The surface we are looking at is a patch of loops on an acetyltransferase from Paenibacillaceae, with several aromatic and greasy side chains. Our binder is a helical miniprotein of 66 residues. Every structure and binding outcome here comes from computation, and none from an assay.

Here is the target: MNKKIIIIGNTEYSRLIRYYIEVDTELEVIAYSVEKDYVETEYFDNIPLIALEELTKSYPVNEYDIILGVGYSKMNTIREKLYRKIKKYGYRVINYIHSTAVISSNSVIGEGNIIMENVVVAPYSTIGSGNIIWNSVNVSHNNVVGNFNSLSVGTSLSGFVEVGNNCFLGNNCTVKNHLKIANYSLIGASSYVSESTEEYQVIVPQKSIVLDRKISTDLI

And here is the starting binder: MRKVTADDVEEILGIDVRELAKESDVPVPEEEIENLSEEQIREILEWAFGEEIAERIMEILRREIS

A model of the two together, with the target as the first chain:
Amino acid sequence: MNKKIIIIGNTEYSRLIRYYIEVDTELEVIAYSVEKDYVETEYFDNIPLIALEELTKSYPVNEYDIILGVGYSKMNTIREKLYRKIKKYGYRVINYIHSTAVISSNSVIGEGNIIMENVVVAPYSTIGSGNIIWNSVNVSHNNVVGNFNSLSVGTSLSGFVEVGNNCFLGNNCTVKNHLKIANYSLIGASSYVSESTEEYQVIVPQKSIVLDRKISTDLI
Amino acid sequence: MRKVTADDVEEILGIDVRELAKESDVPVPEEEIENLSEEQIREILEWAFGEEIAERIMEILRREIS
């Protein structure tokens, strides 16, 4: 594990990831990197911005590790593409796991994941690679989470849930036990998912009901 | 019927499309972000979720607001 880190990305999300790494770890962020066509300046966030295609010339793979600082654009496919390119160059793509996350010792986690504050990964669970798991997400026991998913703040997966690849699960959605969330599923914020999904399916939350003939002080 | 608005997207899906607009590479003038057109919304959703899912989202929104 190398101490010096290059973050893939040049967005506000990339800058946020640098903040977490620097305050929560002893790792040193040396540069950002994006594909050559997106390099418009020599610096981003006051450190060098390097074309991805030129990384190995100046940053030997045995001296630098990579963290993915790329969000969910195109259903996480941009992050997936960049991950695969970096792996082909020979770099290690490491996890960032916030120090407050609680990860069961018998769970398995791949590489290139971002796991934020107060995430729980319960026993007998598997998390693949390239996922973004935002703060307060609960990955319950016997879950399988594939690759390149985005699990937004507060999402709760019940036991024996399988999440495929390239899914987006919105804030505070809940997935009932024993379900499969198919690849490329989009689950809207606050949804309660009670049936397995089909690929590319979009789930929406139920609308709140306004009781227009009641006022709150009459009820409680 | 009526056109889809940013408020419709947030109410129906819980997706803050105005914040997505700021994050995206879709060219939206800053003064238009509060009142995104339906076509701008479609482009932003496509940037975020890809063409297939954006199309399904637009179909759902149009149905729900009709």

Each step makes one or more swaps in the working design, the best binder so far.

We begin with E52→L in helix 4. The starting binder has no reliable placement, so E52 has no contacts to report. Given this swap, the variant is expected to fall short of the working design in binding. It remains unplaced, leaving no contacts to explain why, and we keep the start.

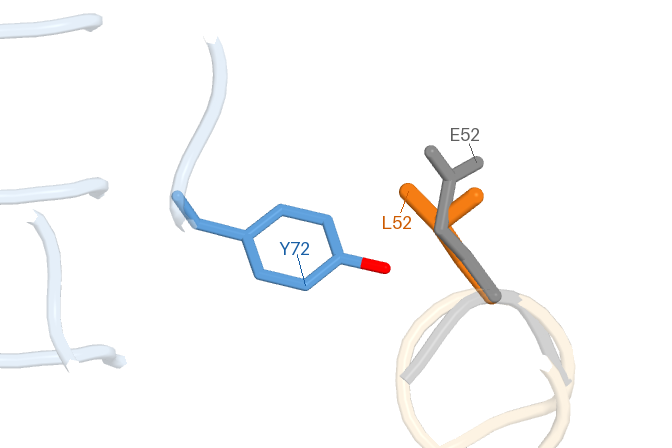
E52→L is overlaid near target Y72, with the old side chain gray, the new one orange and target residues blue. Throughout, dashed lines are the polar contacts of just the one model drawn; a bond that most other predictions lack is treated as absent in the text.

Next come E11→F and L13→V in helix 1, with E23→Q in helix 2, again without known contacts. The binder bearing them is predicted to stick better than the working design. Now we have a pose: F11 rests against target K207, V13 against target V204, and Q23 hydrogen-bonds to target Y72. Added nonpolar contact and a polar anchor may both help, though we cannot divide the credit. All three carry forward.

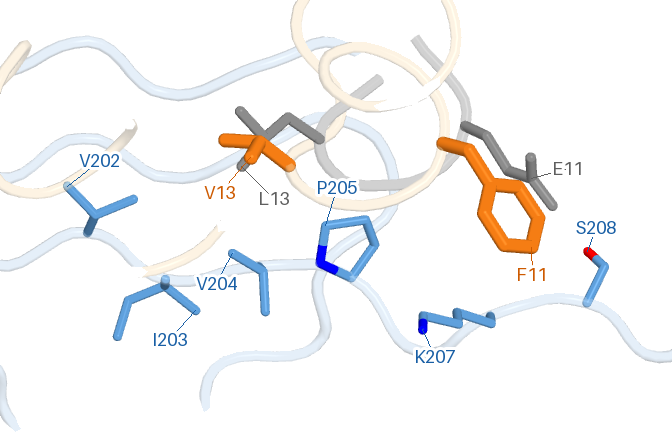
L13→V and E11→F are shown beside target V202 to P205, K207 and S208.

Now we try E52→V and I53→V. Binder E52 lies against target Y200, while I53 nestles among target M75, Y184, L186 and Y200. Once these swaps are made, the modelled interaction is badly undermined. No dependable pose remains. Two short valines may fail to reach that hydrophobic surface, and valine also suits a helix poorly.

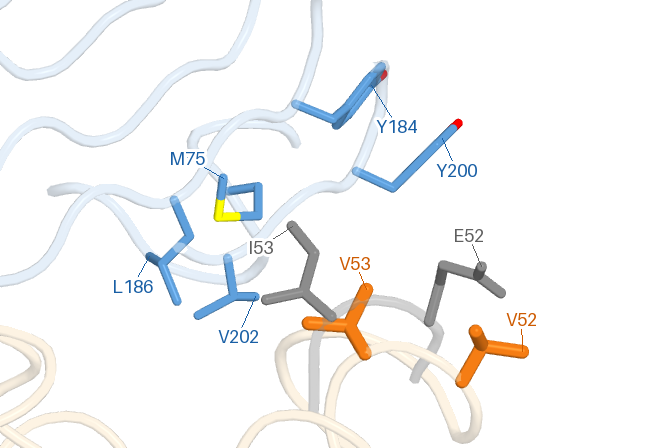
I53→V and E52→V appear with target M75, Y184, L186, Y200 and V202.

Take W47→R, A48→E and R56→E together. In helix 3, W47 leans on target Y72 and S73; the backbones of W47 and A48 hydrogen-bond to that of target K74, and A48's also to target M75. Binder R56 touches target Y200 and bonds to its backbone. This sequence is predicted to bind much more loosely. Its placement becomes uncertain, plausibly because new charges disrupt a close fit, though any of the three could be responsible.

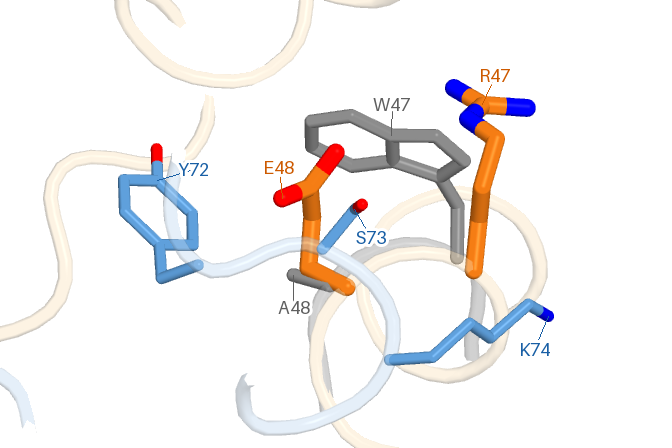
A48→E and W47→R are overlaid on the working design's pose by target Y72, S73 and K74.

Then we have F11→E, A48→V and E64→W. Binder F11 touches target K207, E64 forms a salt bridge with it, and A48 makes those backbone bonds. Against the working design, this variant loses heavily on predicted affinity. The model cannot settle on a pose. Valine may crowd the paired backbones, but both contacts with K207 are altered too.

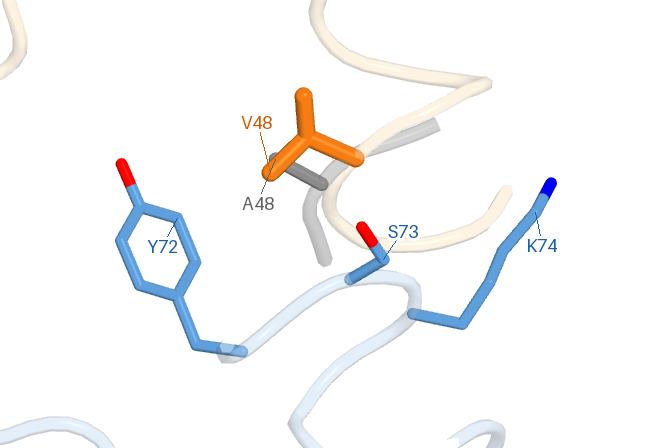
A48→V is shown next to target Y72, S73 and K74.

Consider R63→K, at a helix 4 position with no consistent target contact. The binder bearing it is expected to engage the target far less tightly than the working design does. The pose is no longer trustworthy, although the charge is unchanged. The contacts do not explain this.

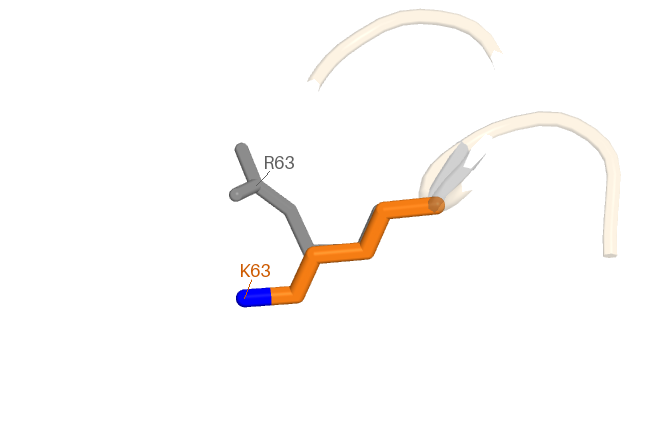
R63→K is overlaid on the working design's pose, with no target residue near enough to draw.

We return to the glutamate resting on target Y200, with E52→K. Given this swap, the variant is expected to surpass the working design by a wide margin. K52 still lies against Y200, while binder E64 loses its salt bridge to target K207. Lysine can lay its long chain along the ring, and its charge may suit the two glutamates just before Y200 in the target sequence, though no such pairing is seen. We keep K52.

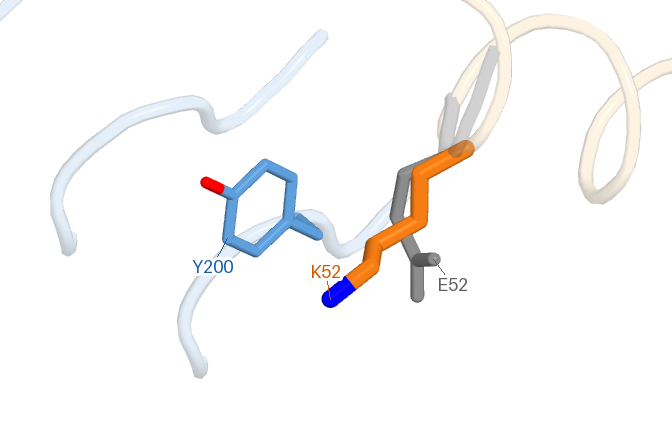
E52→K is shown against target Y200.

From there we make I15→W and K52→N. Binder I15, in a loop, touches target L186, and K52 touches target Y200. The binder bearing this pair is predicted to stick far worse. It has no convincing placement. Tryptophan could be too bulky, asparagine too short and uncharged, or both.

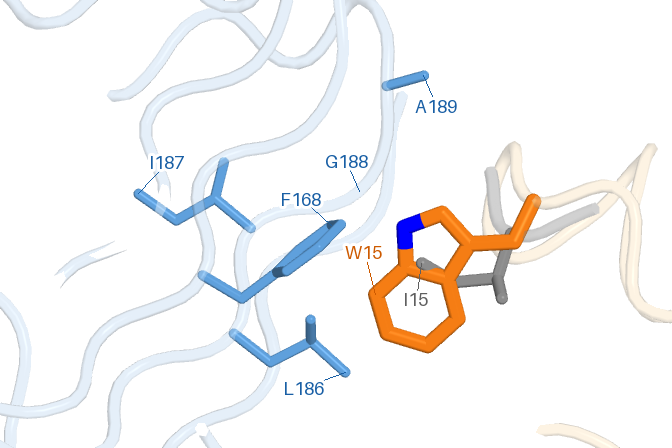
I15→W is overlaid on the working design's pose near target F168 and L186 to A189.

Near the binder's N-terminus, K3→E changes a loop residue with no lasting target contact. Once it is made, the modelled interaction is roughly preserved. E3 finds no partner either, which probably explains why the charge reversal matters so little. The working design keeps K3.

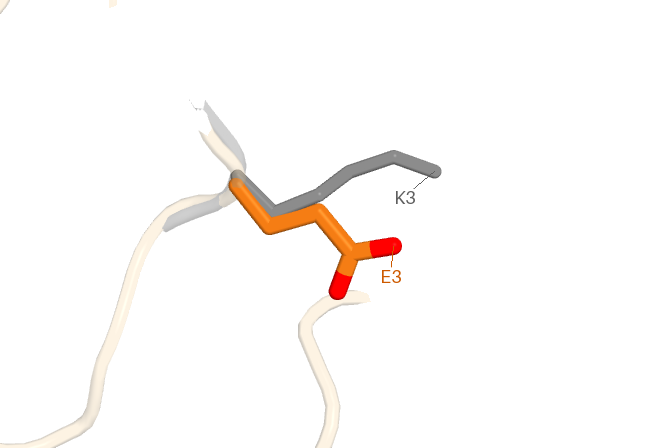
K3→E is shown with no target residue within drawing range.

Back in helix 3, F49→L replaces a ring that sits against target M75, F168 and L186. The sequence containing it is predicted to bind much more loosely, and we lose any reliable pose. This swap comes alone, so it is informative: leucine is hydrophobic too, which suggests that the site needs phenylalanine's size or flat aromatic face.

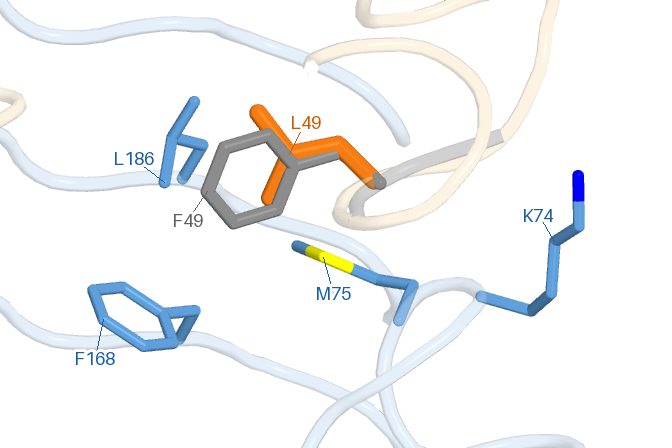
F49→L is overlaid on the working design's pose among target K74, M75, F168 and L186.

Our next step combines I12→V, Q23→I and E46→Q. Binder I12 only grazes target V204 and P205, Q23 hydrogen-bonds to target Y72, and E46 has a backbone hydrogen bond with target K74. Against the working design, the variant loses badly on computed affinity. Its position on the target is unresolved. Isoleucine's side chain cannot make the bond to Y72, which is one possible cause among three.

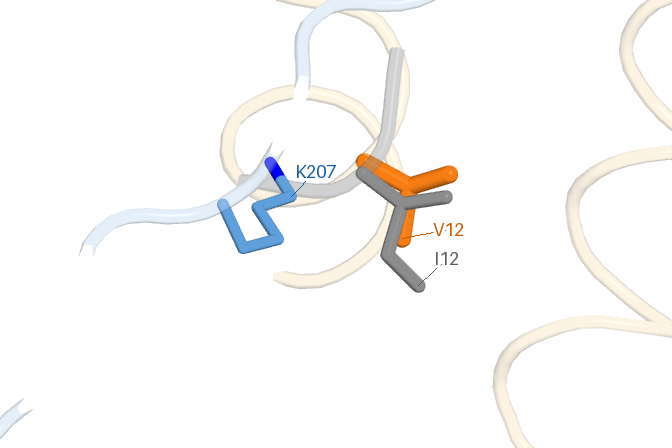
I12→V is shown near target K207.

With V13→L and Q23→E we restore two starting residues, replacing the valine on target V204 and the glutamine bonded to target Y72. This binder is expected to engage the target far less tightly. L13 still touches V204 and gains a backbone bond to target A189, but binder G14 loses its own bond to A189. E23 holds no regular contact. Binder W47 leaves target Y72 and binder I57 leaves target L186, although F11 picks up target K207 again. The larger leucine may shift the whole fit, but the glutamate could contribute.

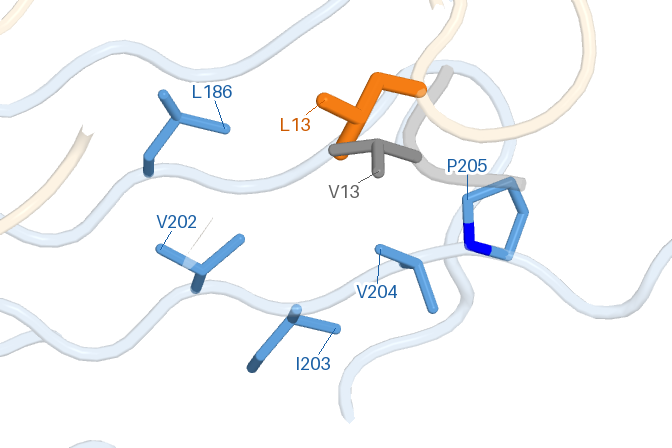
V13→L appears with target L186 and V202 to P205.

P27→E alters a binder loop residue that makes no persistent target contact. Given this swap, the variant is expected to fall short of the working design. E27 has no steady contact either, and binder F11 regains target K207, so the contacts do not account for the drop. Perhaps proline's stiffness helps shape the loop.

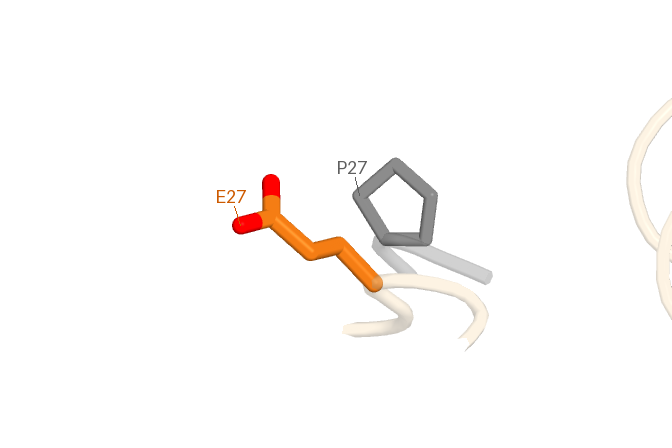
P27→E is shown without target residues, none being close enough.

In helix 4 we now try I53→L and I57→T. Binder I53 touches target M75, Y184, L186 and Y200, and I57 touches target L186 and V202. The binder bearing both is predicted to stick better. L53 keeps three of those partners, giving up Y184, while T57 merely brushes its two. Thinner contact hardly explains a gain; leucine may simply sit better in the helix. Both swaps go forward.

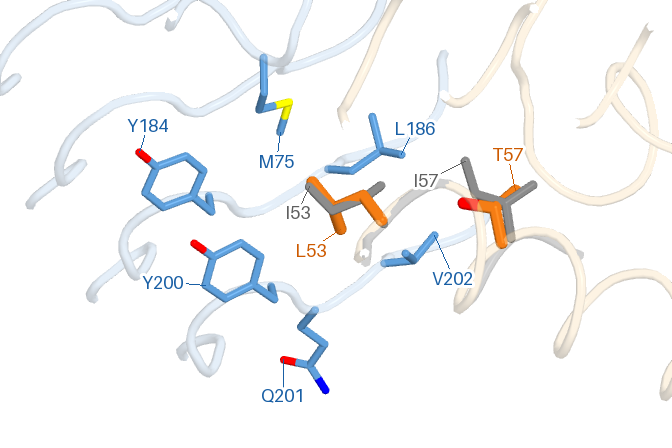
I53→L and I57→T appear with target M75, Y184, L186 and Y200 to V202.

Now Q23→D, where the glutamine both hydrogen-bonds to target Y72 and rests against it. Once this swap is made, the modelled interaction is strengthened. D23 keeps both contacts. Charge alone seems an unlikely reason, since glutamate here had no stable partner; the shorter side chain may hold the bond in a better geometry. D23 joins the working design.

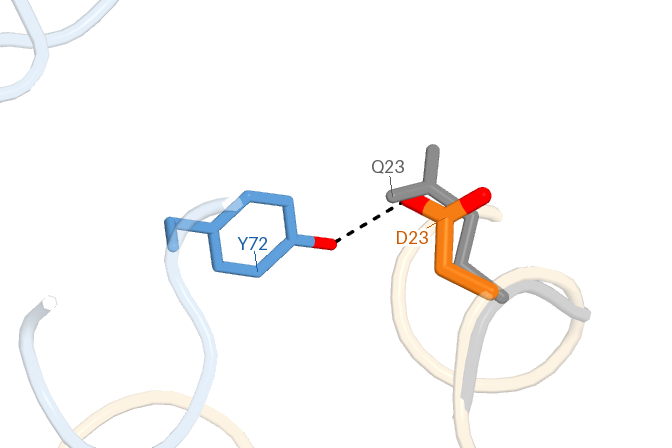
Q23→D is shown beside target Y72.

We turn to V13→Y and G14→L. Binder V13 touches target V204, and G14 pairs its backbone with that of target A189. The sequence containing these swaps is predicted to bind far more loosely. No credible pose survives. Both add bulk where the chains come close, so crowding is a likely cause, and we discard them.

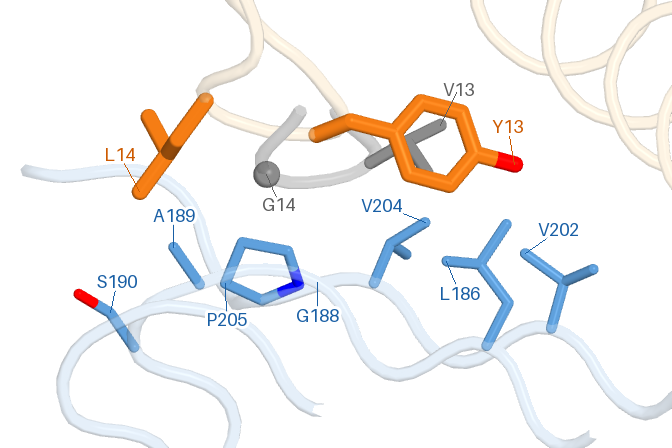
V13→Y and G14→L appear with target L186, G188 to S190, V202, V204 and P205.

The best design overall therefore carries E11→F, L13→V, E23→D, E52→K, I53→L and I57→T. It has a confidently modelled interface and is predicted to bind far better than the start.

Here is its sequence: MRKVTADDVEFIVGIDVRELAKDSDVPVPEEEIENLSEEQIREILEWAFGEKLAERTMEILRREIS

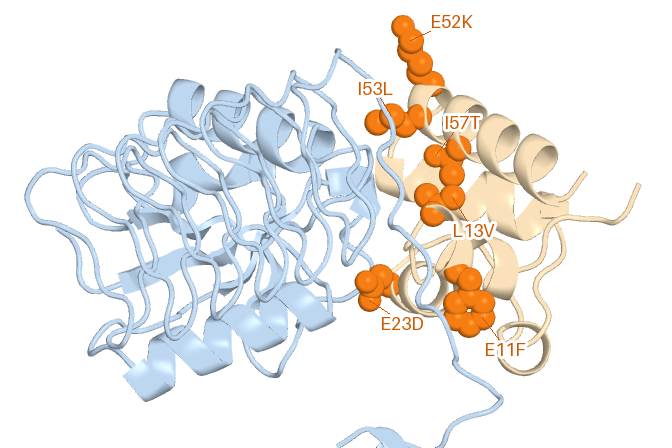
The final complex shows the target in pale blue and the binder in pale orange, with side chains that differ from the start as orange spheres.

So what does this target want? The predictions favor a hydrophobic center over target M75, F168 and L186, with an aromatic ring at binder position 49 and aliphatic side chains at 53 and 15. Binder I60 extends that cover to target V202. Against target Y200, they favor a long, positive lysine at 52. Around target Y72, they favor a short hydrogen-bonding aspartate at 23, supported by binder L20, W47 and A48.

The modelled interface also uses backbone hydrogen bonds, from binder residues 46 to 48 to target K74 and M75, and from binder G14 to target A189. Small residues seem to suit these close approaches: alanine at 48, glycine at 14, and valine at 13 against target V204, though those positions were only changed in combination.

The predictions argue against adding bulk there, shrinking F49, or putting charges at 47 and 48. They also favor leaving binder P27 and R63 alone, even though neither had a steady contact with the target when it was swapped.